# Changing a nanobody against an Hpt domain-containing protein

The target is an Hpt domain-containing protein from Paracoccaceae.

Target sequence: MIDWSRVNELKGEIGEDGFAEVVELFLDEVETAIARLSPDSPARKLETDMHFLKGSAWNLGFVEFGAVCHDVGRRAAEGAFQAGDLERLKDCYGESKAVFLGGIGGKGKTSAA

Starting nanobody, numbered sequentially along the chain: QWQLVESGGGLVQAGGSLRLSCTASGFTVSDALMGWYRQTAGNEREWVALIFIGGSISYADSVKGRFTISRDNAKNTVYLQMNSLKPEDTAVYYCTAIGFDEEDGLTIYWGQGTPVTVSS

Predicted starting complex, target first:
């Protein structure tokens, strides 16, 4: 879900303060974009949004979410986009975000089955 | 294949201005996280400014109000406009690009650095 070896490499390369700023910018931009998604959007707008979300996601090691964005973008381009695709994308982001924030926080994790 | 070419560094008097440029090849600057870092001798590299894919910007407190990061997508170039320069701004300035390649994974690129000297 999250490529932790790549995330930790990024943190080491850009420093803790720079990494914290990158995370803050990522969360702000991605969540703003997700909030604007509509099942009624034209295919070209969906393709553009998915390209942005994919690029942003993969930059932060959100490998599964980025792959979902890639697939949804492809489906939009082929005229195969469905409203359920947005729910799948939002669910994947929510899970990925929870895993990511738990990992960078360094907190003792309480398992929720 | 990703390359970053920095320019615009040099010697300037305190209170002066410089504009640093970072021209990218092999990728589109709006598809990557772009930024500027600086380093003085014997110290860790310090972040200066970051511009995220959607255009959101953050500055280090020490440069806020004096430095401006910007992106020119037509020229595939990121700029750092440095105004009201102080001797404390003397450093080697590095451009960085952070992206993802499906074959190579998370990719972090640094320019070679462009030295900036601010004389009192």
């Amino acid at each position: 879900m999250i490529d932790w070896s790549r995330v930790n490499e990024l943190k080491g390369e850009i420093g803790e303060d720079g990494f914290a700023e990158v995370v803050e910018l990522f969360l702000d931009e991605v969540e703003t974009a997700i909030a604007r998604l509509s099942p009624d959007s034209p295919a070209r707008k969906l393709e553009t949004d998915m390209h942005f979300l994919k690029g942003s996601a993969w930059n932060l090691g959100f490998v599964e979410f980025g792959a979902v964005c890639h697939d949804v973008g492809r489906r939009a381009a082929e005229g195969a986009f469905q409203a359920g695709d947005l729910e799948r994308l939002k669910d994947c982001y929510g899970e990925s975000k929870a895993v990511f924030l738990g990992g960078i926080g360094g907190k003792g994790k309480t398992s929720a089955a | 294949q990703w390359q970053l070419v920095e320019s615009g560094g040099g010697l300037v008097q305190a209170g002066g201005s410089l504009r640093l440029s970072c021209t990218a090849s092999g990728f589109t600057v709006s598809d990557a996280l772009m930024g500027w870092y600086r380093q003085t001798a014997g110290n860790e590299r310090e972040w200066v400014a970051l511009i995220f894919i959607g255009g959101s910007i953050s500055y280090a407190d020490s440069v806020k109000g004096r430095f401006t990061i910007s992106r020119d997508n037509a020229k595939n170039t990121v700029y750092l406009q440095m105004n009201s320069l102080k001797p404390e701004d003397t450093a080697v300035y590095y451009c960085t690009a952070i992206g993802f390649d499906e074959e190579d994974g998370l990719t972090i690129y640094w320019g070679q650095g462009t030295p900036v000297t601010v004389s009192s």

Every structure and outcome here comes from prediction, and nothing has been measured.

Step 1. We give the binder tyrosine in place of Phe52 and histidine in place of Gly99, and predicted affinity falls sharply. In the baseline, our best design so far, binder Phe52 in CDR2 rests against target Leu25, Phe26, Glu29 and Ser56, while Gly99 in CDR3 grazes target Asn59. The variant cannot be placed reliably, so crowding by the larger side chains is only a guess.

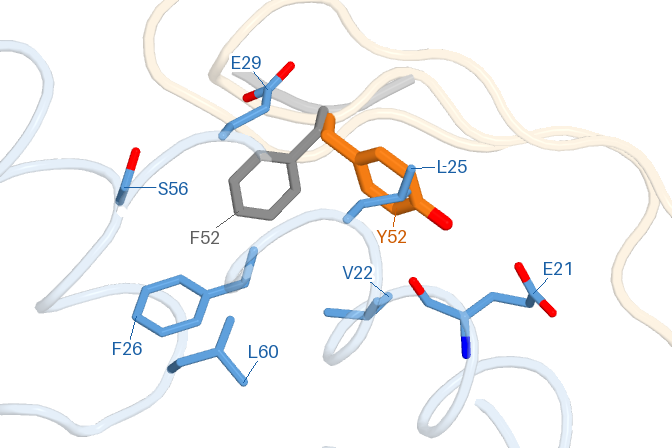
Tyrosine in place of binder Phe52, overlaid on the baseline pose near target Leu25 and Phe26, with the old side chain gray, the new orange and target residues blue. Each close-up shows one of several predicted models, with close polar atoms joined by dashes; a bond that most other predictions lack is treated as absent in the text.

Step 2. With tryptophan in place of Phe52 and phenylalanine in place of Ser56, the binder scores far below the baseline. No trustworthy pose emerges. Binder Ser56 normally hydrogen-bonds to target Glu29 through both backbone and hydroxyl, and phenylalanine has no hydroxyl to offer, though either change could be responsible.

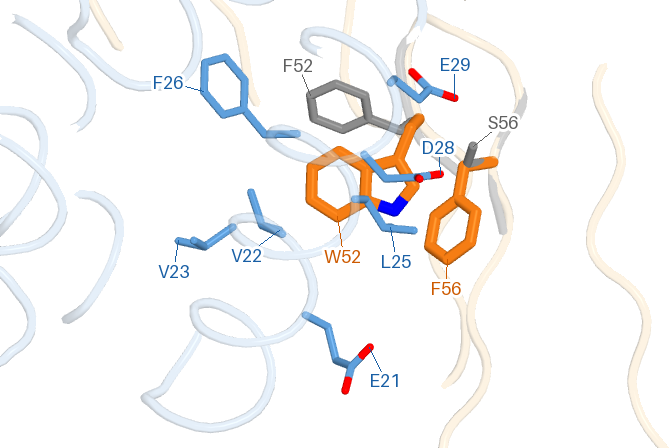
Tryptophan and phenylalanine in place of binder Phe52 and Ser56, overlaid on the baseline pose near target Leu25 and Glu29.

Step 3. Next come threonine in place of binder Ser58 and tyrosine in place of Leu106, and the predicted effect is strongly negative. Threonine keeps the hydrogen bond to target Glu21, and tyrosine keeps leucine's contacts with target Arg6, Leu10 and Asn59. The cost may lie elsewhere: binder Phe100 loses its backbone bond to target Asn59.

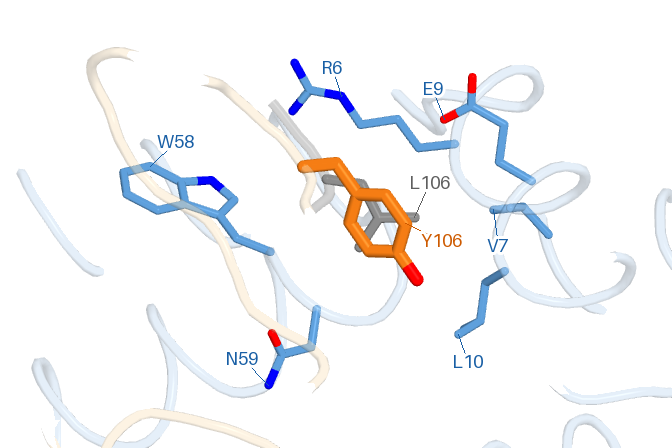
Tyrosine in place of binder Leu106, beside target Arg6, Leu10 and Asn59.

Step 4. Alanine in place of binder Phe100 and glutamine in place of Leu106 leave predicted affinity about level, so the baseline stays. Alanine still touches target Trp58, and glutamine's amide hydrogen-bonds to the target backbone at Arg6, Leu10 and Asn59. Either the ring is dispensable or the new bonds offset its loss.

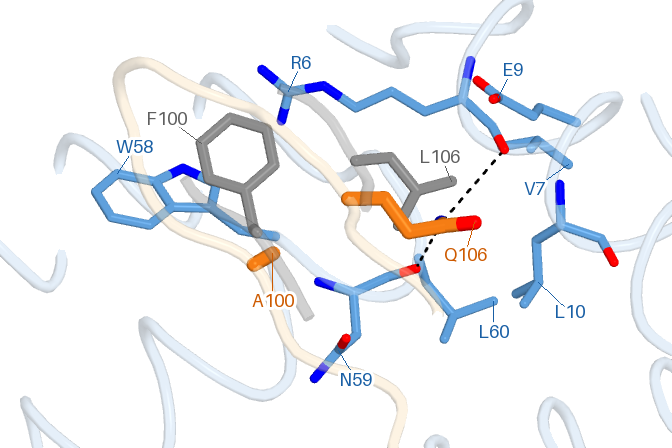
Glutamine and alanine in place of binder Leu106 and Phe100, near target Arg6 and Trp58.

Step 5. A binder with leucine in place of Ser58 and methionine in place of Ile98 is far inferior by the score. Leucine cannot make serine's hydrogen bond to target Glu21, and methionine reshapes a side chain that lay against target Leu10 and Ile14. Without a dependable pose, the cause stays open.

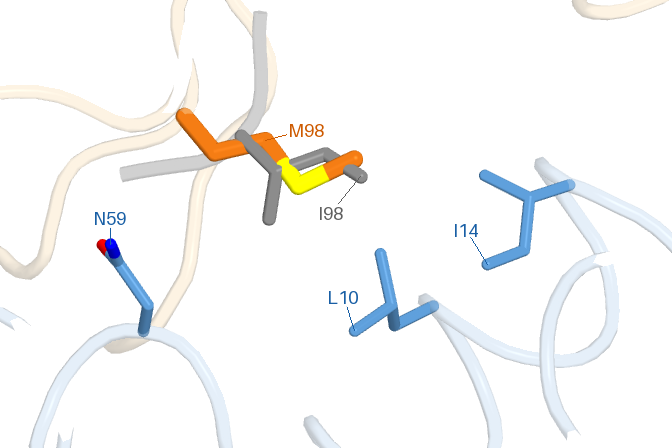
Methionine in place of binder Ile98, with target Leu10, Ile14 and Asn59.

Step 6. Serine in place of binder Ala32, with tryptophan in place of Phe100, has a roughly neutral predicted effect. Position 32, in CDR1, hardly meets the target before or after. Tryptophan preserves the contact with target Trp58 and the backbone bond to target Asn59, suggesting room for a larger ring.

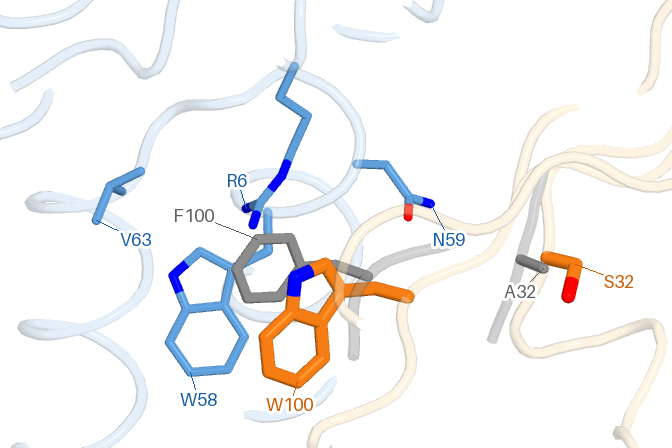
Tryptophan and serine in place of binder Phe100 and Ala32, near target Trp58 and Asn59.

Step 7. We put alanine in place of binder Ser58 and serine in place of Ile108, and predicted affinity falls. Alanine touches target Glu21 but loses the hydrogen bond. Serine trades isoleucine's packing against target Glu9, Leu10 and Glu13 for a hydrogen bond to Glu13, apparently too little compensation.

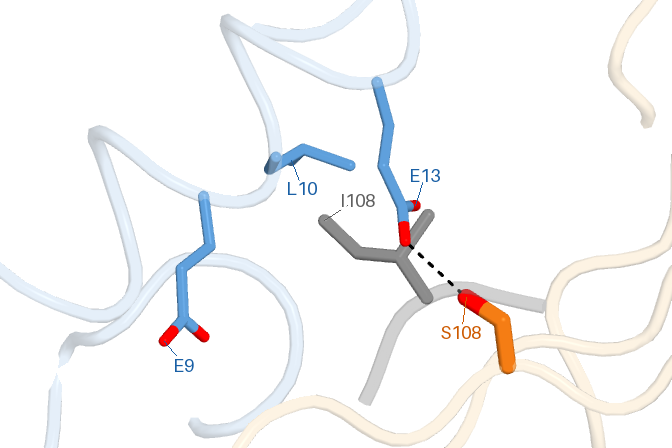
Serine in place of binder Ile108, beside target Glu9, Leu10 and Glu13.

Step 8. Proline in place of binder Ser56 and tyrosine in place of Phe100 are predicted to diminish binding greatly. The complex is too uncertain to read, including tyrosine's fit against target Trp58. Proline is a plausible culprit, lacking both the backbone NH and the hydroxyl that serine offers target Glu29.

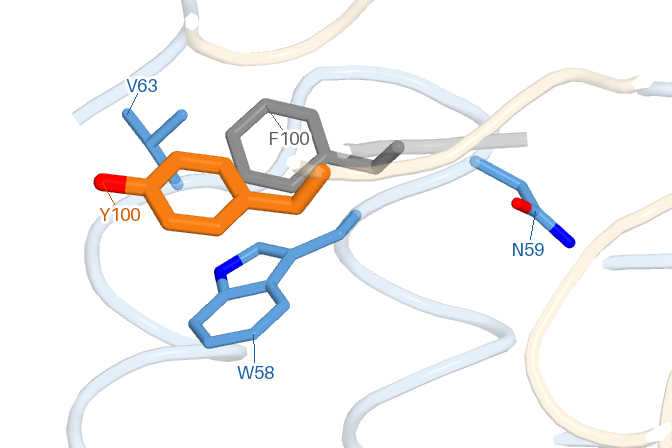
Tyrosine in place of binder Phe100, with target Trp58 and Asn59.

Step 9. With leucine in place of binder Ile53 and isoleucine in place of Leu106, predicted affinity rises, and this becomes the baseline. Leu53 stays against target Phe52 and exchanges target Ser56 for Gly55. Ile106 leaves target Leu10 but gains a backbone hydrogen bond to target Arg6. Both changes only move a branch point, so shape probably matters, though we cannot divide the credit.

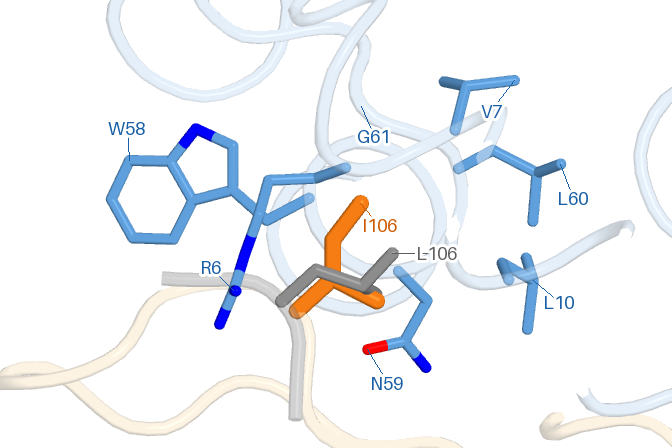
Isoleucine in place of binder Leu106, near target Arg6, Leu10 and Asn59.

Step 10. Serine in place of binder Ile98 and aspartate in place of Ile108 score about even with the baseline and are not kept. Packing on target Leu10 and Ile14 gives way to polar contacts with target Arg6: a hydrogen bond from serine and a salt bridge from aspartate. The pose shifts, and repulsion between aspartate and target Glu9 and Glu13 may cancel any gain.

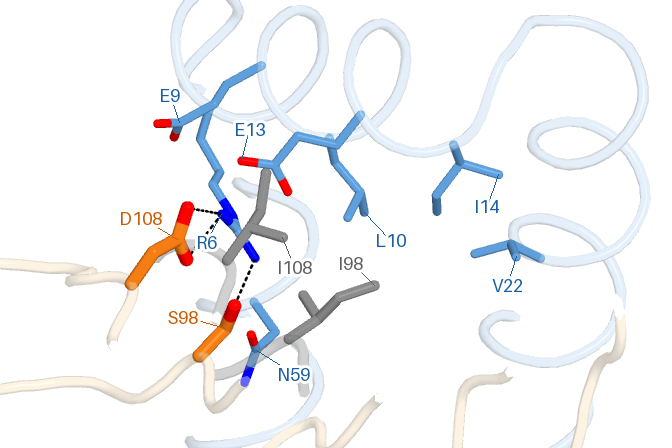
Aspartate and serine in place of binder Ile108 and Ile98, near target Arg6, Glu9 and Glu13.

Step 11. Now leucine in place of binder Phe52 accompanies aspartate in place of Ile108, and predicted affinity holds steady, so neither is adopted. Leucine loses target Ser56 but still covers target Leu25, Phe26 and Glu29, suggesting that this patch needs no aromatic partner. Aspartate again mixes attraction with repulsion.

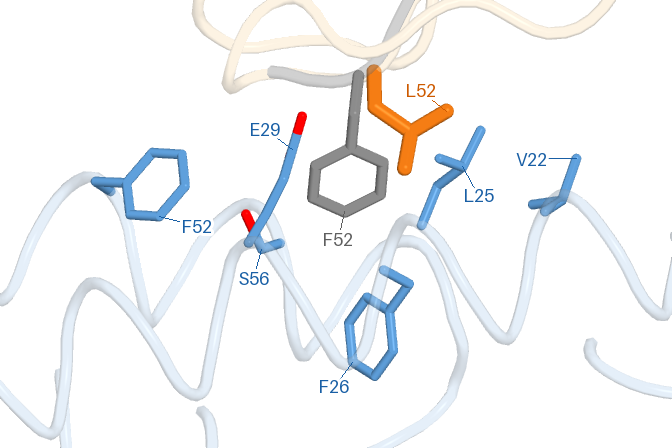
Leucine in place of binder Phe52, beside target Leu25, Phe26 and Glu29.

Step 12. For alanine in place of binder Ser56 and threonine in place of Gly99, the predicted effect is heavily negative. Alanine removes the hydroxyl that bonds to target Glu29, and threonine adds bulk near target Asn59. Either might hurt, but there is no credible pose to check.

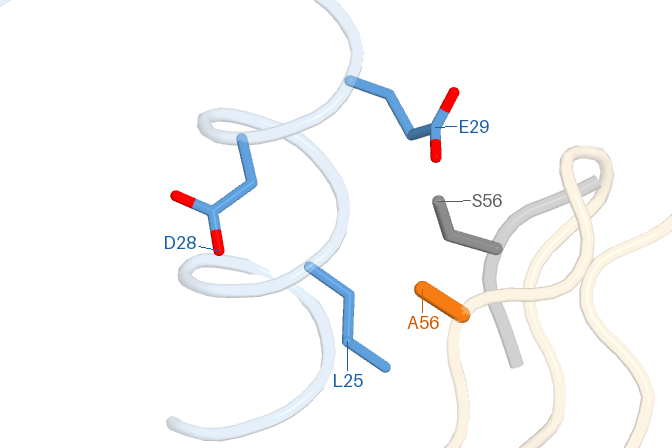
Alanine in place of binder Ser56, with target Leu25, Asp28 and Glu29.

Step 13. Given serine in place of Ile98 and leucine in place of Ile106, the binder roughly ties with the baseline, which stands. Serine gives up target Leu10 and Ile14, and leucine loses the backbone bond to target Arg6. New contacts may compensate, as binder Trp47 reaches target Ile14 and binder Phe52 reaches target Val22.

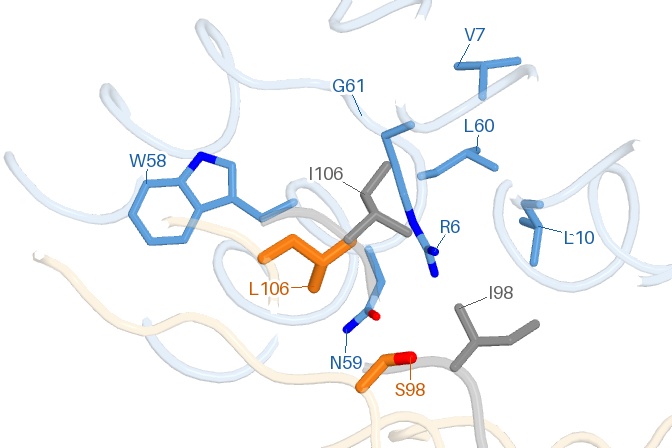
Leucine and serine in place of binder Ile106 and Ile98, near target Arg6 and Asn59.

Step 14. Histidine in place of binder Phe52 and tyrosine in place of Ser58 send predicted affinity far down. No convincing arrangement is found. Histidine may be too polar for target Leu25 and Phe26, or tyrosine too long to reproduce serine's bond to target Glu21.

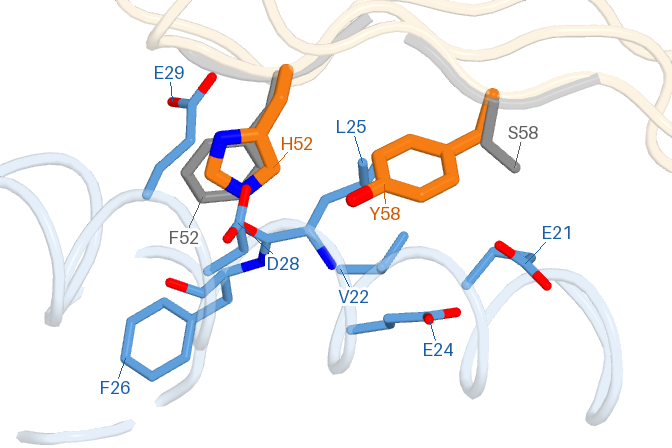
Histidine and tyrosine in place of binder Phe52 and Ser58, overlaid on the baseline pose near target Glu21 and Leu25.

Step 15. With isoleucine in place of Asp31 and aspartate in place of Ile106, the binder is much inferior by the score. Position 31 loses its hydrogen bond to target His51. Position 106 loses its backbone bond to target Arg6 and its packing on target Asn59, and the new charge forms no salt bridge in return.

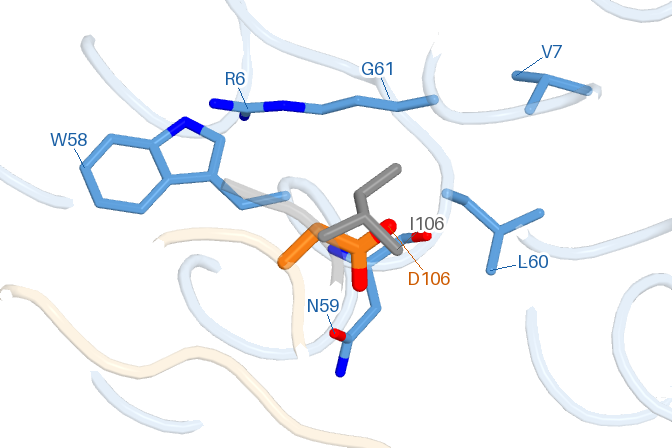
Aspartate in place of binder Ile106, near target Arg6 and Asn59.

Step 16. Leucine in place of binder Phe52 and serine in place of Ile98 are predicted to boost binding, and both enter the baseline. Leucine retains target Leu25, Phe26 and Glu29, while serine leaves target Leu10 and Ile14 and adds a side-chain hydrogen bond to target Asn59. The pose shifts, with binder Trp47 and Leu50 taking over from Tyr37 against target Ile14. Each change has appeared in other, neutral pairings, so the benefit seems to depend on context.

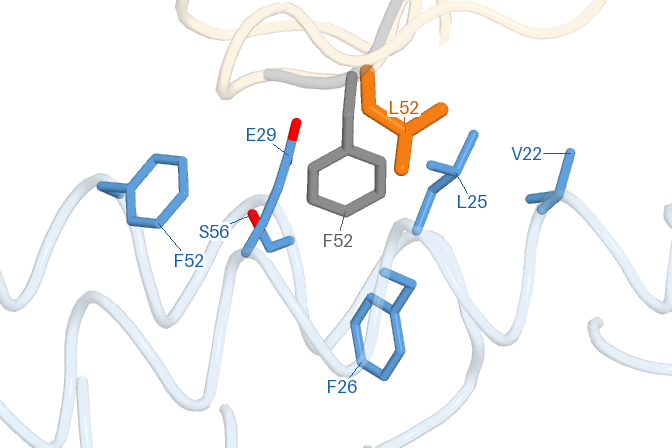
Leucine in place of binder Phe52, with target Val22, Leu25, Phe26 and Glu29.

Step 17. Glutamine in place of binder Gly54 and asparagine in place of Gly55 score below the baseline. Both backbone bonds to target Glu29 survive, and glutamine adds packing on target Glu29 and Phe52. The contacts do not explain the drop; perhaps this turn prefers glycine's flexibility.

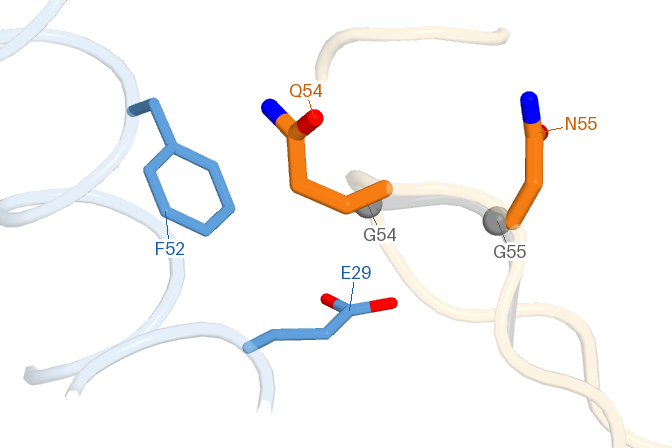
Glutamine and asparagine in place of binder Gly54 and Gly55, beside target Glu29 and Phe52.

Step 18. We try proline in place of binder Asp31 and phenylalanine in place of Ser56, and predicted affinity falls steeply. In a shifted pose, the ring lies against target Asp28, Glu29 and Thr32. That packing apparently cannot replace serine's hydrogen bonds to target Glu29 and aspartate's to target His51.

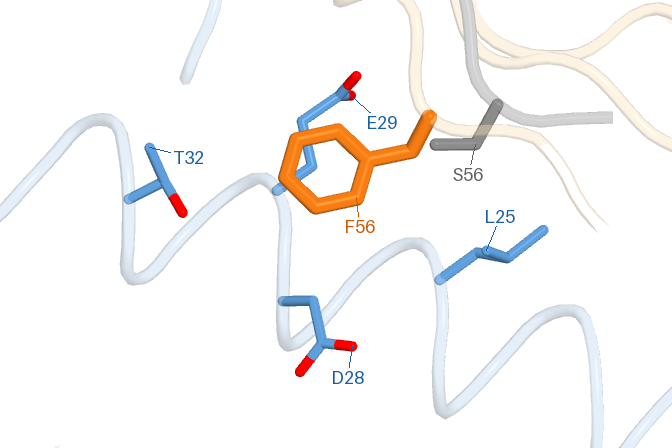
Phenylalanine in place of binder Ser56, near target Asp28, Glu29 and Thr32.

Step 19. Tryptophan in place of binder Leu53, with tyrosine in place of Ser58, scores far below the baseline. The binder's placement is unresolved. Large rings may not fit where leucine met target Phe52 and Gly55, or where serine bonded to target Glu21.

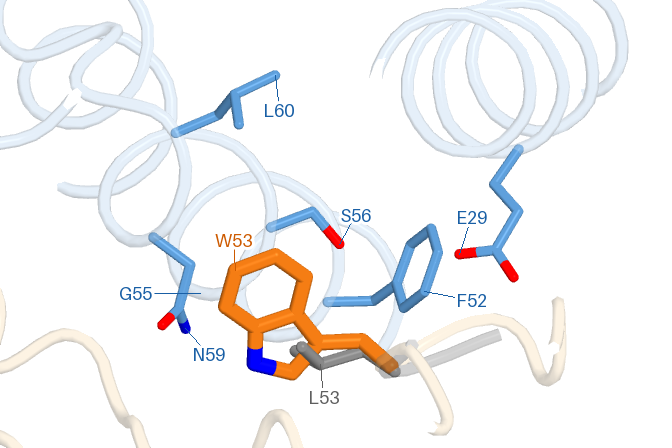
Tryptophan in place of binder Leu53, overlaid on the baseline pose near target Phe52 and Gly55.

The best design comes from step 16, carries Leu52, Leu53, Ser98 and Ile106, and scores far above the start, with a confidently predicted interface.

Final sequence: QWQLVESGGGLVQAGGSLRLSCTASGFTVSDALMGWYRQTAGNEREWVALILLGGSISYADSVKGRFTISRDNAKNTVYLQMNSLKPEDTAVYYCTASGFDEEDGITIYWGQGTPVTVSS

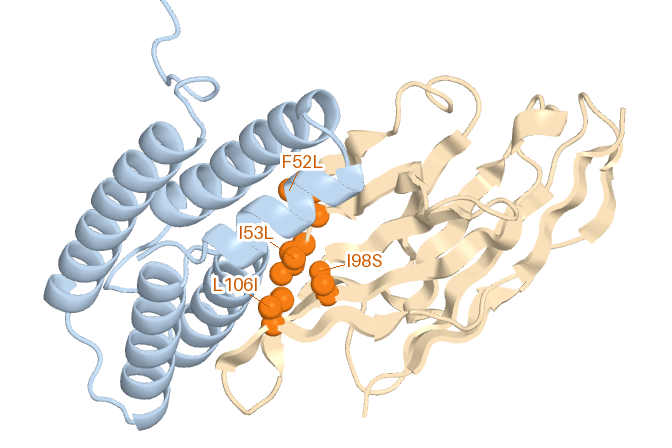
The final complex, with the target pale blue, the binder pale orange and side chains that differ from the start as orange spheres.

So what does this target want? In CDR2, the predictions favor leucine at binder position 52 against target Leu25 and Phe26, and leucine at 53 against target Phe52. They also favor small hydrogen-bonding residues facing the target's glutamates: binder Gly54, Gly55 and Ser56 around Glu29, and binder Ser58 at Glu21.

Elsewhere, they favor binder Ser98 bonding to target Asn59, with nonpolar Ile106 packed against the same residue. Binder Asp31 bonds to target His51, and hydrophobic binder Trp47 and Leu50 cover target Ile14. Binder position 100, against target Trp58, appears to accept both small and large side chains.

Because the changes come in pairs, the warnings are inferences. The predictions favor keeping binder Asp31, Ser56, Ser58 and the glycines at 54, 55 and 99, and avoiding larger or more polar rings at 52, tryptophan at 53, and tyrosine or aspartate at 106.